# Antibody substitutions against an acyl carrier protein

The target is an acyl carrier protein from Bauldia, a member of the family that carries growing fatty acid chains between enzymes.

Target sequence: MDTLGRVQKIIAEQLERPSDDVRPETRLENLGDSLDLIEVVYALEVEFKVDVPLNSKAPGESLDTVQDVARIIDRLVAEREAA

Starting antibody Fv: VH: QVQLQESGPGLVKPSETLSLTCTVSGGSVSSSNYNWGWIRQPPGKGLEWIGSINHIGRTHYNPSLKSRVTISVDTSKNQFSLKMNSMTAADTAVYYCARQAPGDGGSTNLSLPLGFDYWGQGTLVTVSS VL: QSALTQPPSVSGAPGQRVAISCTGSSAVLRRNRFVHWYQQLPRTAPKLLIYGNDKRPSGVPDRFSGSQSGTSASLVITGLQPEDEADYFCQSVDLILRSPVFGTGTKVTVL

Predicted complex (target, then binder):
């Protein structure tokens, strides 16, 4: 399962949403509030063994959709592996 | 611009249920960007988060209080409410309602909530026979 | 305890610098976590003073600044004024409990 698929599964499980609700284009604001996303952030850190920076995204990154989360996770994993 | 105001009784008997309402003006409880929270402060002491509710009615509760707290929203009145069962003297506090913002009004970016940017004036609730 | 700990009080003369520490367990306060600060004037509601570690809402003077390093955060007031006499609370989110948590509070006294 690729990063996007793993992210979709984690979001659906943590937010108790049907898998059909959590598509790559689904907007994060439609899935949960900021407190809901705390659970997702923790689960992503555990799953991917990364530290998710809670106060910024890299310049030029979008953070609107489930797919955007997967792109950020891919970047963090790549950064961890290069270190 | 956004204003919050608590209303409810100032005196509650032991073992009874506290019921408070927060009326929001200059903004909407239906906004998807914000959570609406209850925080309390015993006299001369610190702040304790009780719980929050979002625009679709999803609630988040302080685990130490969860068994006796219910938060609800009434979008037709632009209000949200707190019920807390089995009140004791230890629950005597000023109760605040507050808006929980995700920051400068930006979109979700995996950030934790930025805090509580608008507060009601607070209402003292005393638990006494 | 998963509480955020602050000194009970700090004091300074007008014009001086005071610093308020905020420390917590690694579950509450780490690198990559937001800390917010609130000012509570006597008999008033708290007011958001600093958000996201170091950002000031509109209307907050630049003599208030925040920082975060490791398991510690700090609020610094420079050019201390009599109107700064208040209680100050830090706040973060406990990621294990998924809950906002407030610090124990610090009374600032202007001498």
């Amino acid at each position: 399962m690729d990063t996007l698929g793993r992210v979709q599964k984690i979001i659906a499980e943590q937010l108790e949403r049907p898998s059909d609700d959590v598509r790559p284009e689904t907007r994060l604001e439609n899935l949960g509030d900021s407190l809901d996303l705390i659970e997702v952030v923790y689960a992503l850190e555990v799953e991917f063994k990364v530290d998710v920076p809670l106060n910024s995204k890299a310049p030029g990154e979008s953070l609107d959709t489930v797919q955007d989360v997967a792109r950020i996770i891919d970047r963090l994993v790549a950064e961890r592996e290069a270190a | 611009q956004v204003q919050l105001q608590e209303s409810g009784p100032g005196l509650v008997k032991p073992s009874e249920t506290l019921s408070l309402t927060c009326t929001v003006s200059g903004g909407s409880v239906s906004s998807s960007n914000y959570n609406w929270g209850w925080i309390r402060q015993p006299p001369g002491k610190g702040l304790e988060w009780i719980g929050s509710i979002n625009h679709i009615g999803r609630t988040h509760y302080n685990p130490s209080l969860k068994s006796r707290v219910t938060i609800s929203v009434d979008t037709s009145k632009n209000q949200f409410s707190l019920k807390m069962n089995s009140m004791t003297a230890a629950d005597t506090a000023v109760y605040y309602c507050a808006r929980q913002a995700p920051g400068d009004g930006g979109s979700t970016n995996l950030s934790l909530p930025l805090g509580f940017d608008y507060w009601g004036q607070g209402t003292l609730v005393t638990v006494s026979s | 305890q998963s509480a955020l700990t602050q000194p009970p009080s700090v004091s300074g003369a007008p014009g001086q610098r005071v610093a308020i520490s905020c420390t917590g367990s690694s579950a509450v306060l780490r690198r990559n976590r937001f800390v917010h600060w609130y000012q509570q004037l006597p008999r008033t509601a708290p007011k958001l003073l600093i958000y996201g570690n170091d950002k000031r809402p509109s209307g907050v003077p630049d003599r208030f600044s925040g920082s975060q390093s490791g398991t510690s955060a700090s609020l610094v007031i420079t050019g201390l004024q009599p109107e700064d006499e208040a209680d100050y609370f830090c706040q973060s989110v406990d990621l294990i409990l998924r809950s906002p948590v407030f610090g124990t509070g610090t009374k600032v006294t202007v001498l």

Numbering runs sequentially along each chain, and antibody residues are marked heavy or light. The site on the target spans helices and loops, mixing hydrophobic residues (Leu35, Leu37, Ile38, Tyr42, Leu54) with acidic ones (Glu29, Asp33, Asp36, Glu39, Glu45). All structures and outcomes here are computed, not measured.

## Heavy N35L/N109R

For the heavy N35L/N109R variant, the predicted strength of binding grows. In CDR-H1, heavy position 35 trades contact with target Asp33 for hydrophobic packing against target Leu35. In CDR-H3, heavy Asn109 only grazes target Leu63, whereas arginine lies against target Leu28 and Glu29 and forms a backbone hydrogen bond with Leu63. Either substitution may be responsible, and both enter the working design.

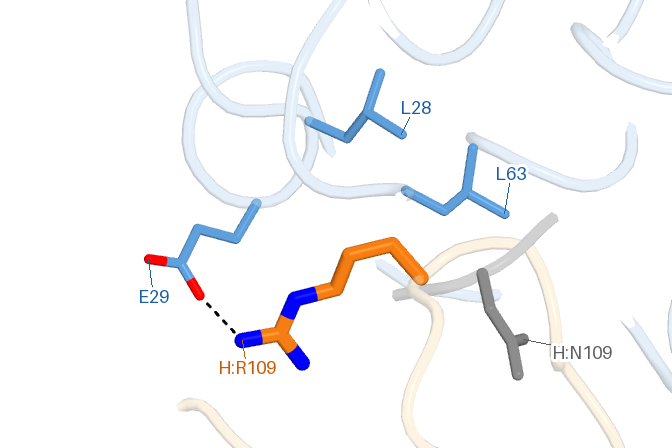
Heavy N109R, with the old side chain gray, the new one orange and target Leu28, Glu29 and Leu63 blue. Here and below, any dashes link polar atoms that lie close in one sampled model; some don't hold up in repeat predictions, and the text doesn't count them.

## Heavy L114P and light R98V

Against the target, the heavy L114P/light R98V form is predicted to perform better than the working design. In CDR-L3, light Val98 gives up arginine's salt bridge to target Glu39 but adds contact with target Leu35 and Ile38. In CDR-H3, proline keeps target Ser34 and Leu35 and loses Ile38. Hydrophobic packing or a stiffer loop could explain the gain. Both substitutions are kept.

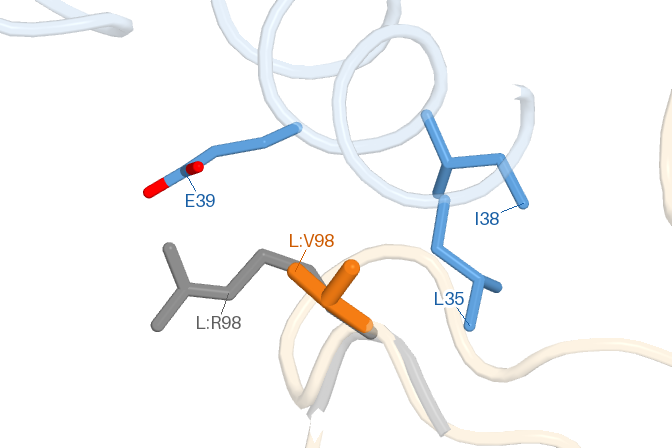
Light R98V beside target Leu35, Ile38 and Glu39.

## Heavy R58V/L112A

Note on heavy R58V/L112A: predicted binding goes down sharply. In the working design, heavy Arg58 (CDR-H2) forms a salt bridge with target Asp36, and heavy Leu112 (CDR-H3) nestles among target Ser34, Leu37, Ile38 and Leu54. Shorter side chains plausibly sacrifice both interactions, but this candidate cannot be placed reliably on the target. It is dropped.

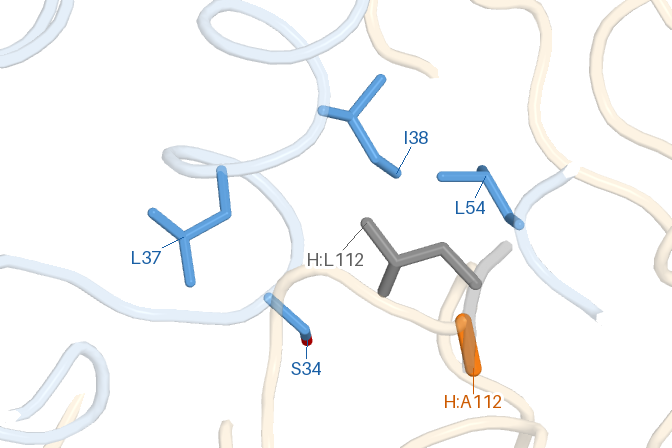
Heavy L112A with target Ser34, Leu37, Ile38 and Leu54.

## Heavy S32R/L35N

For the heavy S32R/L35N variant, modelled binding strength shrinks greatly. In CDR-H1, heavy Arg32 hydrogen bonds to target Asn30, where serine has no stable contact. The restored heavy Asn35 hydrogen bonds to target Asp33 but leaves target Leu35, and some hydrophobic contacts elsewhere disappear. The new polar bonds apparently fail to repay the lost packing, and neither substitution is kept.

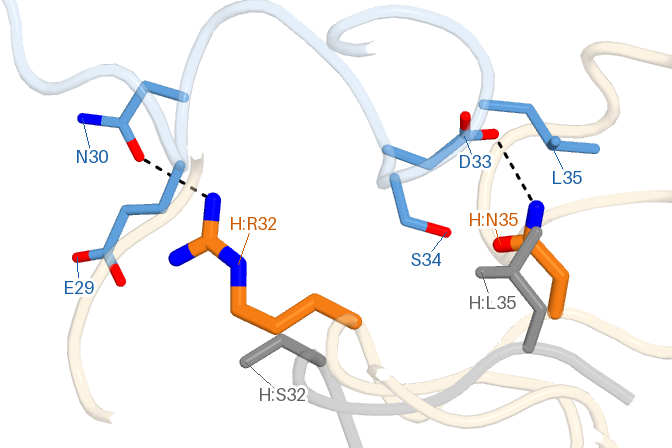
Heavy L35N and S32R near target Asn30, Asp33 and Leu35.

## Light L95I

Against the target, the light L95I form is expected to perform on a par with the working design. Both isomers touch target Ile38, Tyr42 and Leu54 from CDR-L3, suggesting that branching matters little here. Leucine stays.

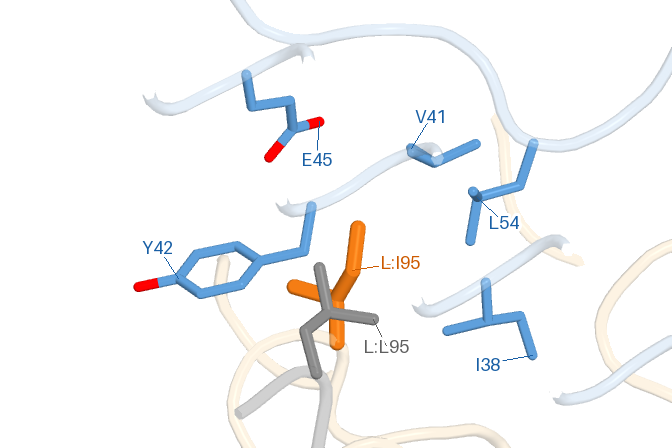
Light L95I near target Ile38, Tyr42 and Leu54.

## Light F34L

Note on light F34L: computed binding stays put. Either CDR-L1 side chain rests against target Asn55, although light Leu95 loses contact with target Leu54 in the candidate. The aromatic ring seems dispensable, but the working design is unchanged.

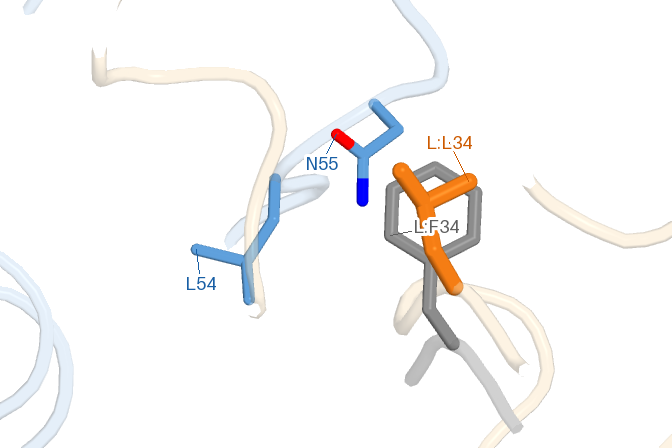
Light F34L beside target Leu54 and Asn55.

## Heavy R58V

For the heavy R58V variant, predicted binding strength shrinks greatly. Short, neutral valine loses the salt bridge and packing with target Asp36 and merely brushes target Asp33. Heavy Pro114 also leaves target Leu35. Tested alone, this substitution suggests that a long, positive side chain matters here. Arginine is retained.

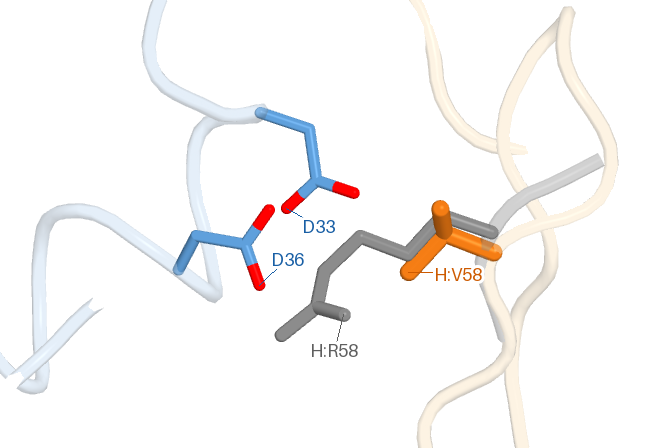
Heavy R58V with target Asp33 and Asp36.

## Light V93R

Against the target, the light V93R form is predicted to perform worse than the working design. This CDR-L3 position still touches target Ile38, but the antibody shifts, and heavy Arg58 and Leu112 lose packing. A large, charged residue probably fits poorly against this hydrophobic spot, so valine stays.

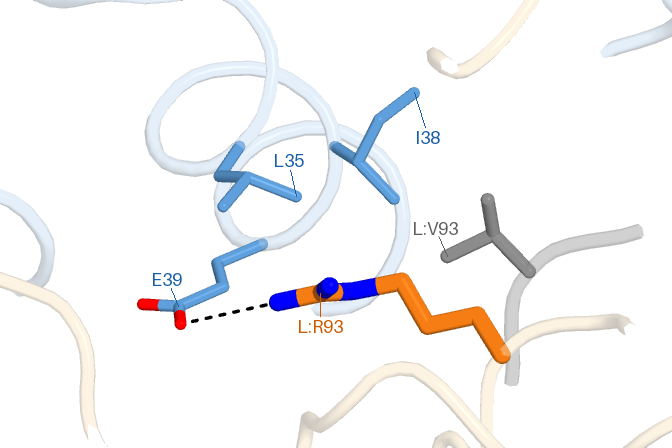
Light V93R near target Leu35, Ile38 and Glu39.

## Light R33F

Note on light R33F: predicted binding goes up. In CDR-L1, arginine pairs with target Glu45 and touches target Leu54, whereas phenylalanine lies against target Val41. Neighbouring light Asn32 gains a hydrogen bond to the backbone of target Val52. Nonpolar packing seems worth more here than the salt bridge, and the substitution is carried forward.

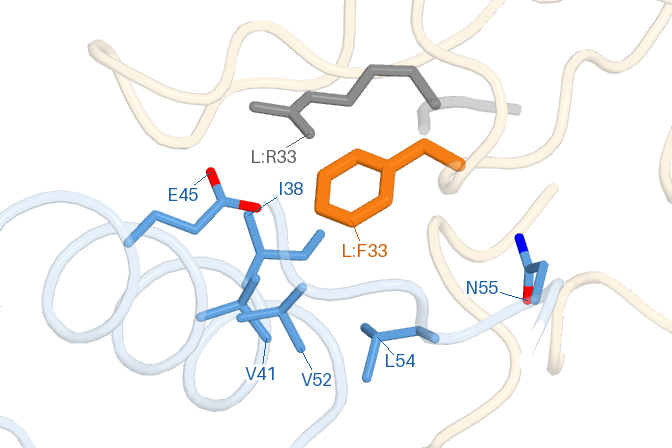
Light R33F among target Val41, Glu45, Val52 and Leu54.

## Heavy R58K/T108K/S111A and light L95I

For the variant combining heavy R58K/T108K/S111A with light L95I, modelled binding strength grows. Heavy Lys58 preserves the salt bridge to target Asp36. In CDR-H3, heavy position 108 still only skims target Glu29, and 111 still lacks a stable contact. Light Ile95 touches target Ile38 as well as Tyr42, and heavy Leu110 gains target Leu37. Tighter packing may help, but L95I alone was neutral earlier, and no single substitution can be credited. All four are kept.

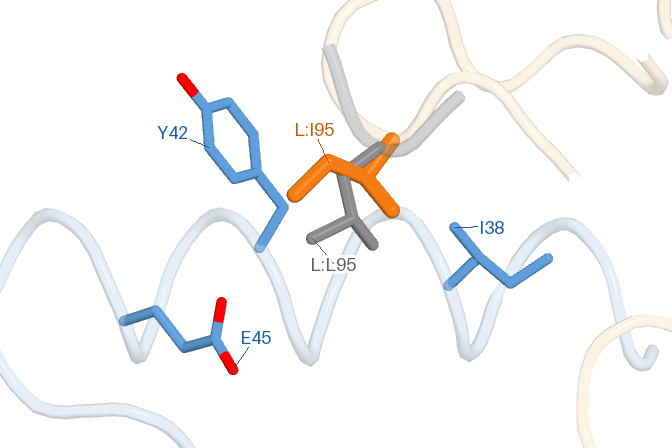
Light L95I with target Ile38, Tyr42 and Glu45.

## Heavy Y34D

Against the target, the heavy Y34D form is expected to match the working design. Neither residue at this CDR-H1 position contacts the target consistently, which probably explains why so large a chemical change is tolerated. Tyrosine stays.

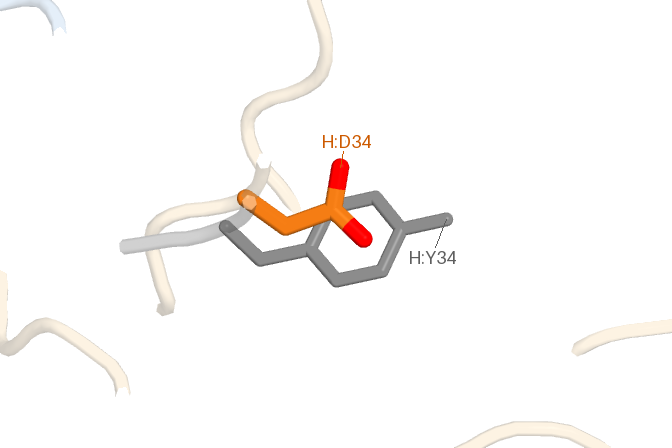
Heavy Y34D, with no target residue close enough to draw.

## Heavy N54Y and light V98L

Note on heavy N54Y/light V98L: computed binding goes down. In CDR-H2, tyrosine still touches target Asp33 but loses asparagine's hydrogen bond, and nearby heavy Lys58 loses packing with target Asp36. Light Leu98 keeps target Ile38 and Glu39 but not Leu35. Either larger side chain could be at fault, and neither is kept.

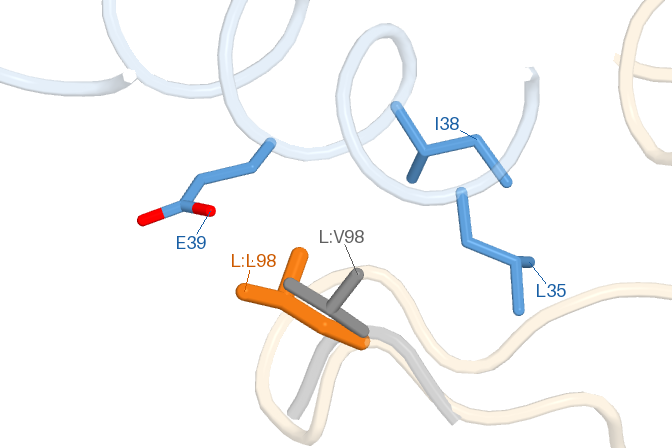
Light V98L beside target Leu35, Ile38 and Glu39.

## Light F33R

For the light F33R variant, predicted binding strength shrinks. Phenylalanine rests on target Leu54 in the working design, while the returning arginine only grazes target Leu54 and Asn55 and does not recover its salt bridge. The reversal supports a preference for hydrophobic packing here, and phenylalanine remains.

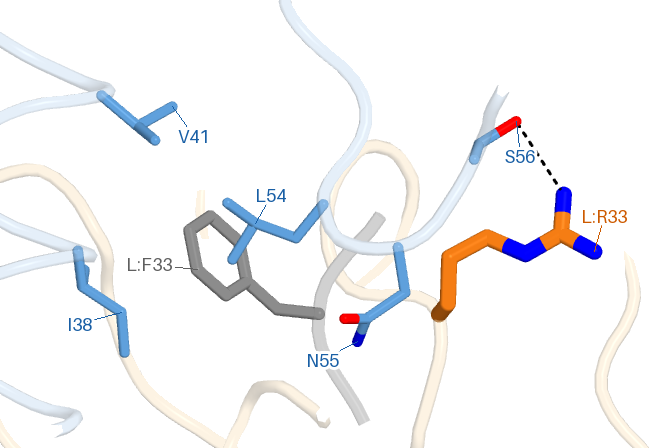
Light F33R near target Val41, Leu54 and Asn55.

## Heavy L110I and light V98S

Against the target, the heavy L110I/light V98S form is predicted to perform on a par with the working design. In CDR-H3, isoleucine keeps target Leu28, Leu37 and Leu63 and adds Leu54. Light Ser98 retains only target Glu39, while heavy Pro114 and light Pro100 pick up target Leu35. Gains and losses may cancel, and the candidate is not adopted.

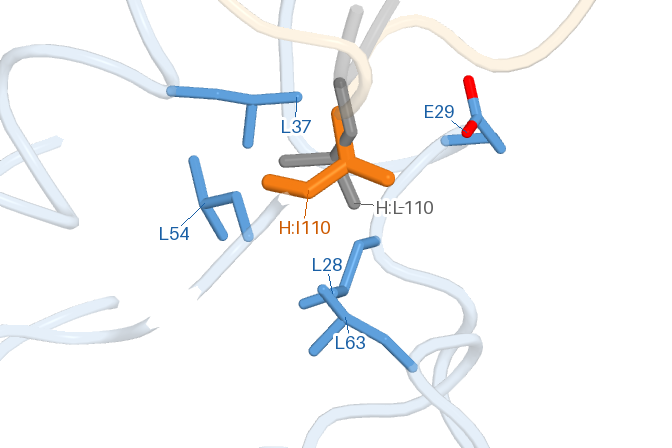
Heavy L110I among target Leu28, Leu37, Leu54 and Leu63.

## Heavy Q100W/R109H and light R30H/F33K

Note on heavy Q100W/R109H with light R30H/F33K: modelled binding goes down sharply. The antibody shifts, and heavy position 109 abandons its hydrogen bonds to target Glu29, Gly32 and Ser34 for contacts around target Asn55. Light His30 in CDR-L1 loses arginine's salt bridges to target Glu45 and Asp51, which light Lys33 takes over as it leaves target Leu54. Heavy Trp100 in CDR-H3 newly reaches target Leu35, but CDR-H2 loses packing with target Asp33 and Asp36. The new contacts apparently cannot replace the old, and the candidate is dropped.

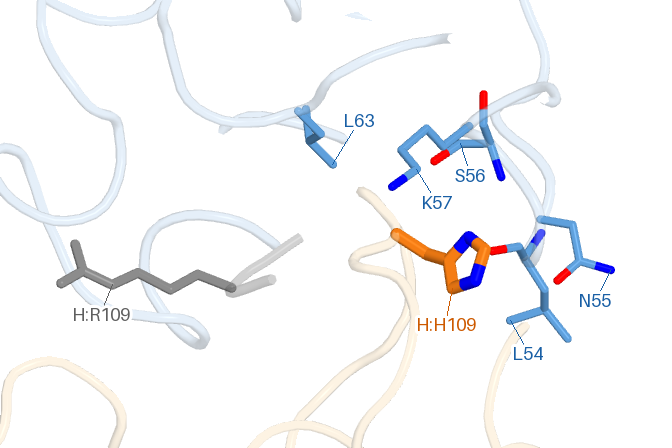
Heavy R109H near target Leu54, Asn55 and Ser56, with the old binder laid onto the new pose.

## Heavy H60N/R109A and light F33Y/I95W

For the variant combining heavy H60N/R109A with light F33Y/I95W, predicted binding strength shrinks greatly. In the working design, heavy His60 (CDR-H2) hydrogen bonds to target Asp33, and heavy Arg109 makes side-chain hydrogen bonds that alanine cannot. The light substitutions add bulk where the antibody meets target Leu54, Ile38 and Tyr42. No dependable structure of the complex emerges, so the cause is uncertain. None is kept.

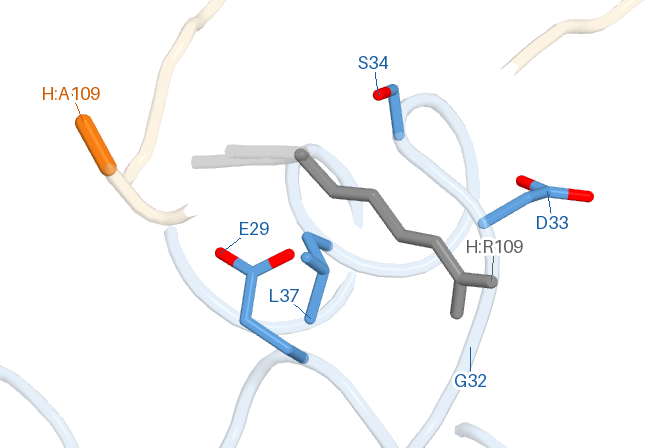
Heavy R109A near target Glu29, Gly32, Asp33 and Ser34, with the variant laid onto the earlier design's pose.

## What this target wants

The best design carries heavy N35L/R58K/T108K/N109R/S111A/L114P and light R33F/L95I/R98V, and is predicted to bind far better than the starting antibody.

Final sequence: VH: QVQLQESGPGLVKPSETLSLTCTVSGGSVSSSNYLWGWIRQPPGKGLEWIGSINHIGKTHYNPSLKSRVTISVDTSKNQFSLKMNSMTAADTAVYYCARQAPGDGGSKRLALPPGFDYWGQGTLVTVSS VL: QSALTQPPSVSGAPGQRVAISCTGSSAVLRRNFFVHWYQQLPRTAPKLLIYGNDKRPSGVPDRFSGSQSGTSASLVITGLQPEDEADYFCQSVDIILVSPVFGTGTKVTVL

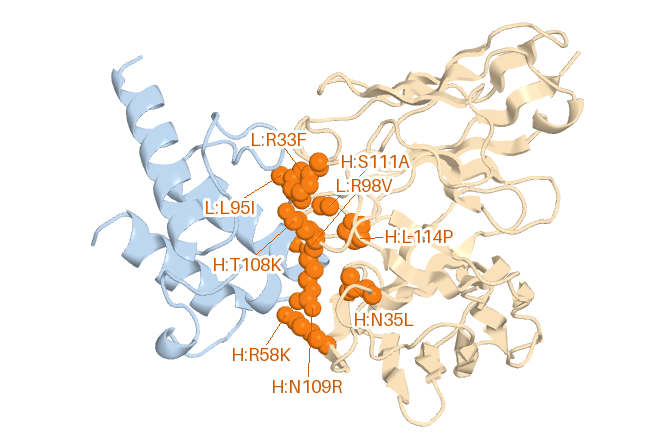
The final complex, with the target pale blue, the binder pale orange and side chains that differ from the start as orange spheres.

At the target's acidic residues, the predictions favor a long, positive side chain at heavy 58, facing target Asp36. The favored design also has heavy Asn54 and His60 hydrogen bonding to target Asp33, heavy Arg109 holding the backbone around target Glu29, and light Arg30 pairing with target Glu45 and Asp51, although these positions were changed only in combinations.

Over the hydrophobic surface, the predictions favor nonpolar side chains: phenylalanine at light 33, compact valine at light 93, and leucine or isoleucine at light 95. Leucines at heavy 35, 110 and 112 and valine at light 98 complete the packing, with less certain individual roles.

The predictions argue against replacing heavy 58 with a short neutral residue, trimming side chains that anchor CDR-H3, and placing arginine at light 33 or 93. Even on an acidic target, positive charge appears to help only at particular positions.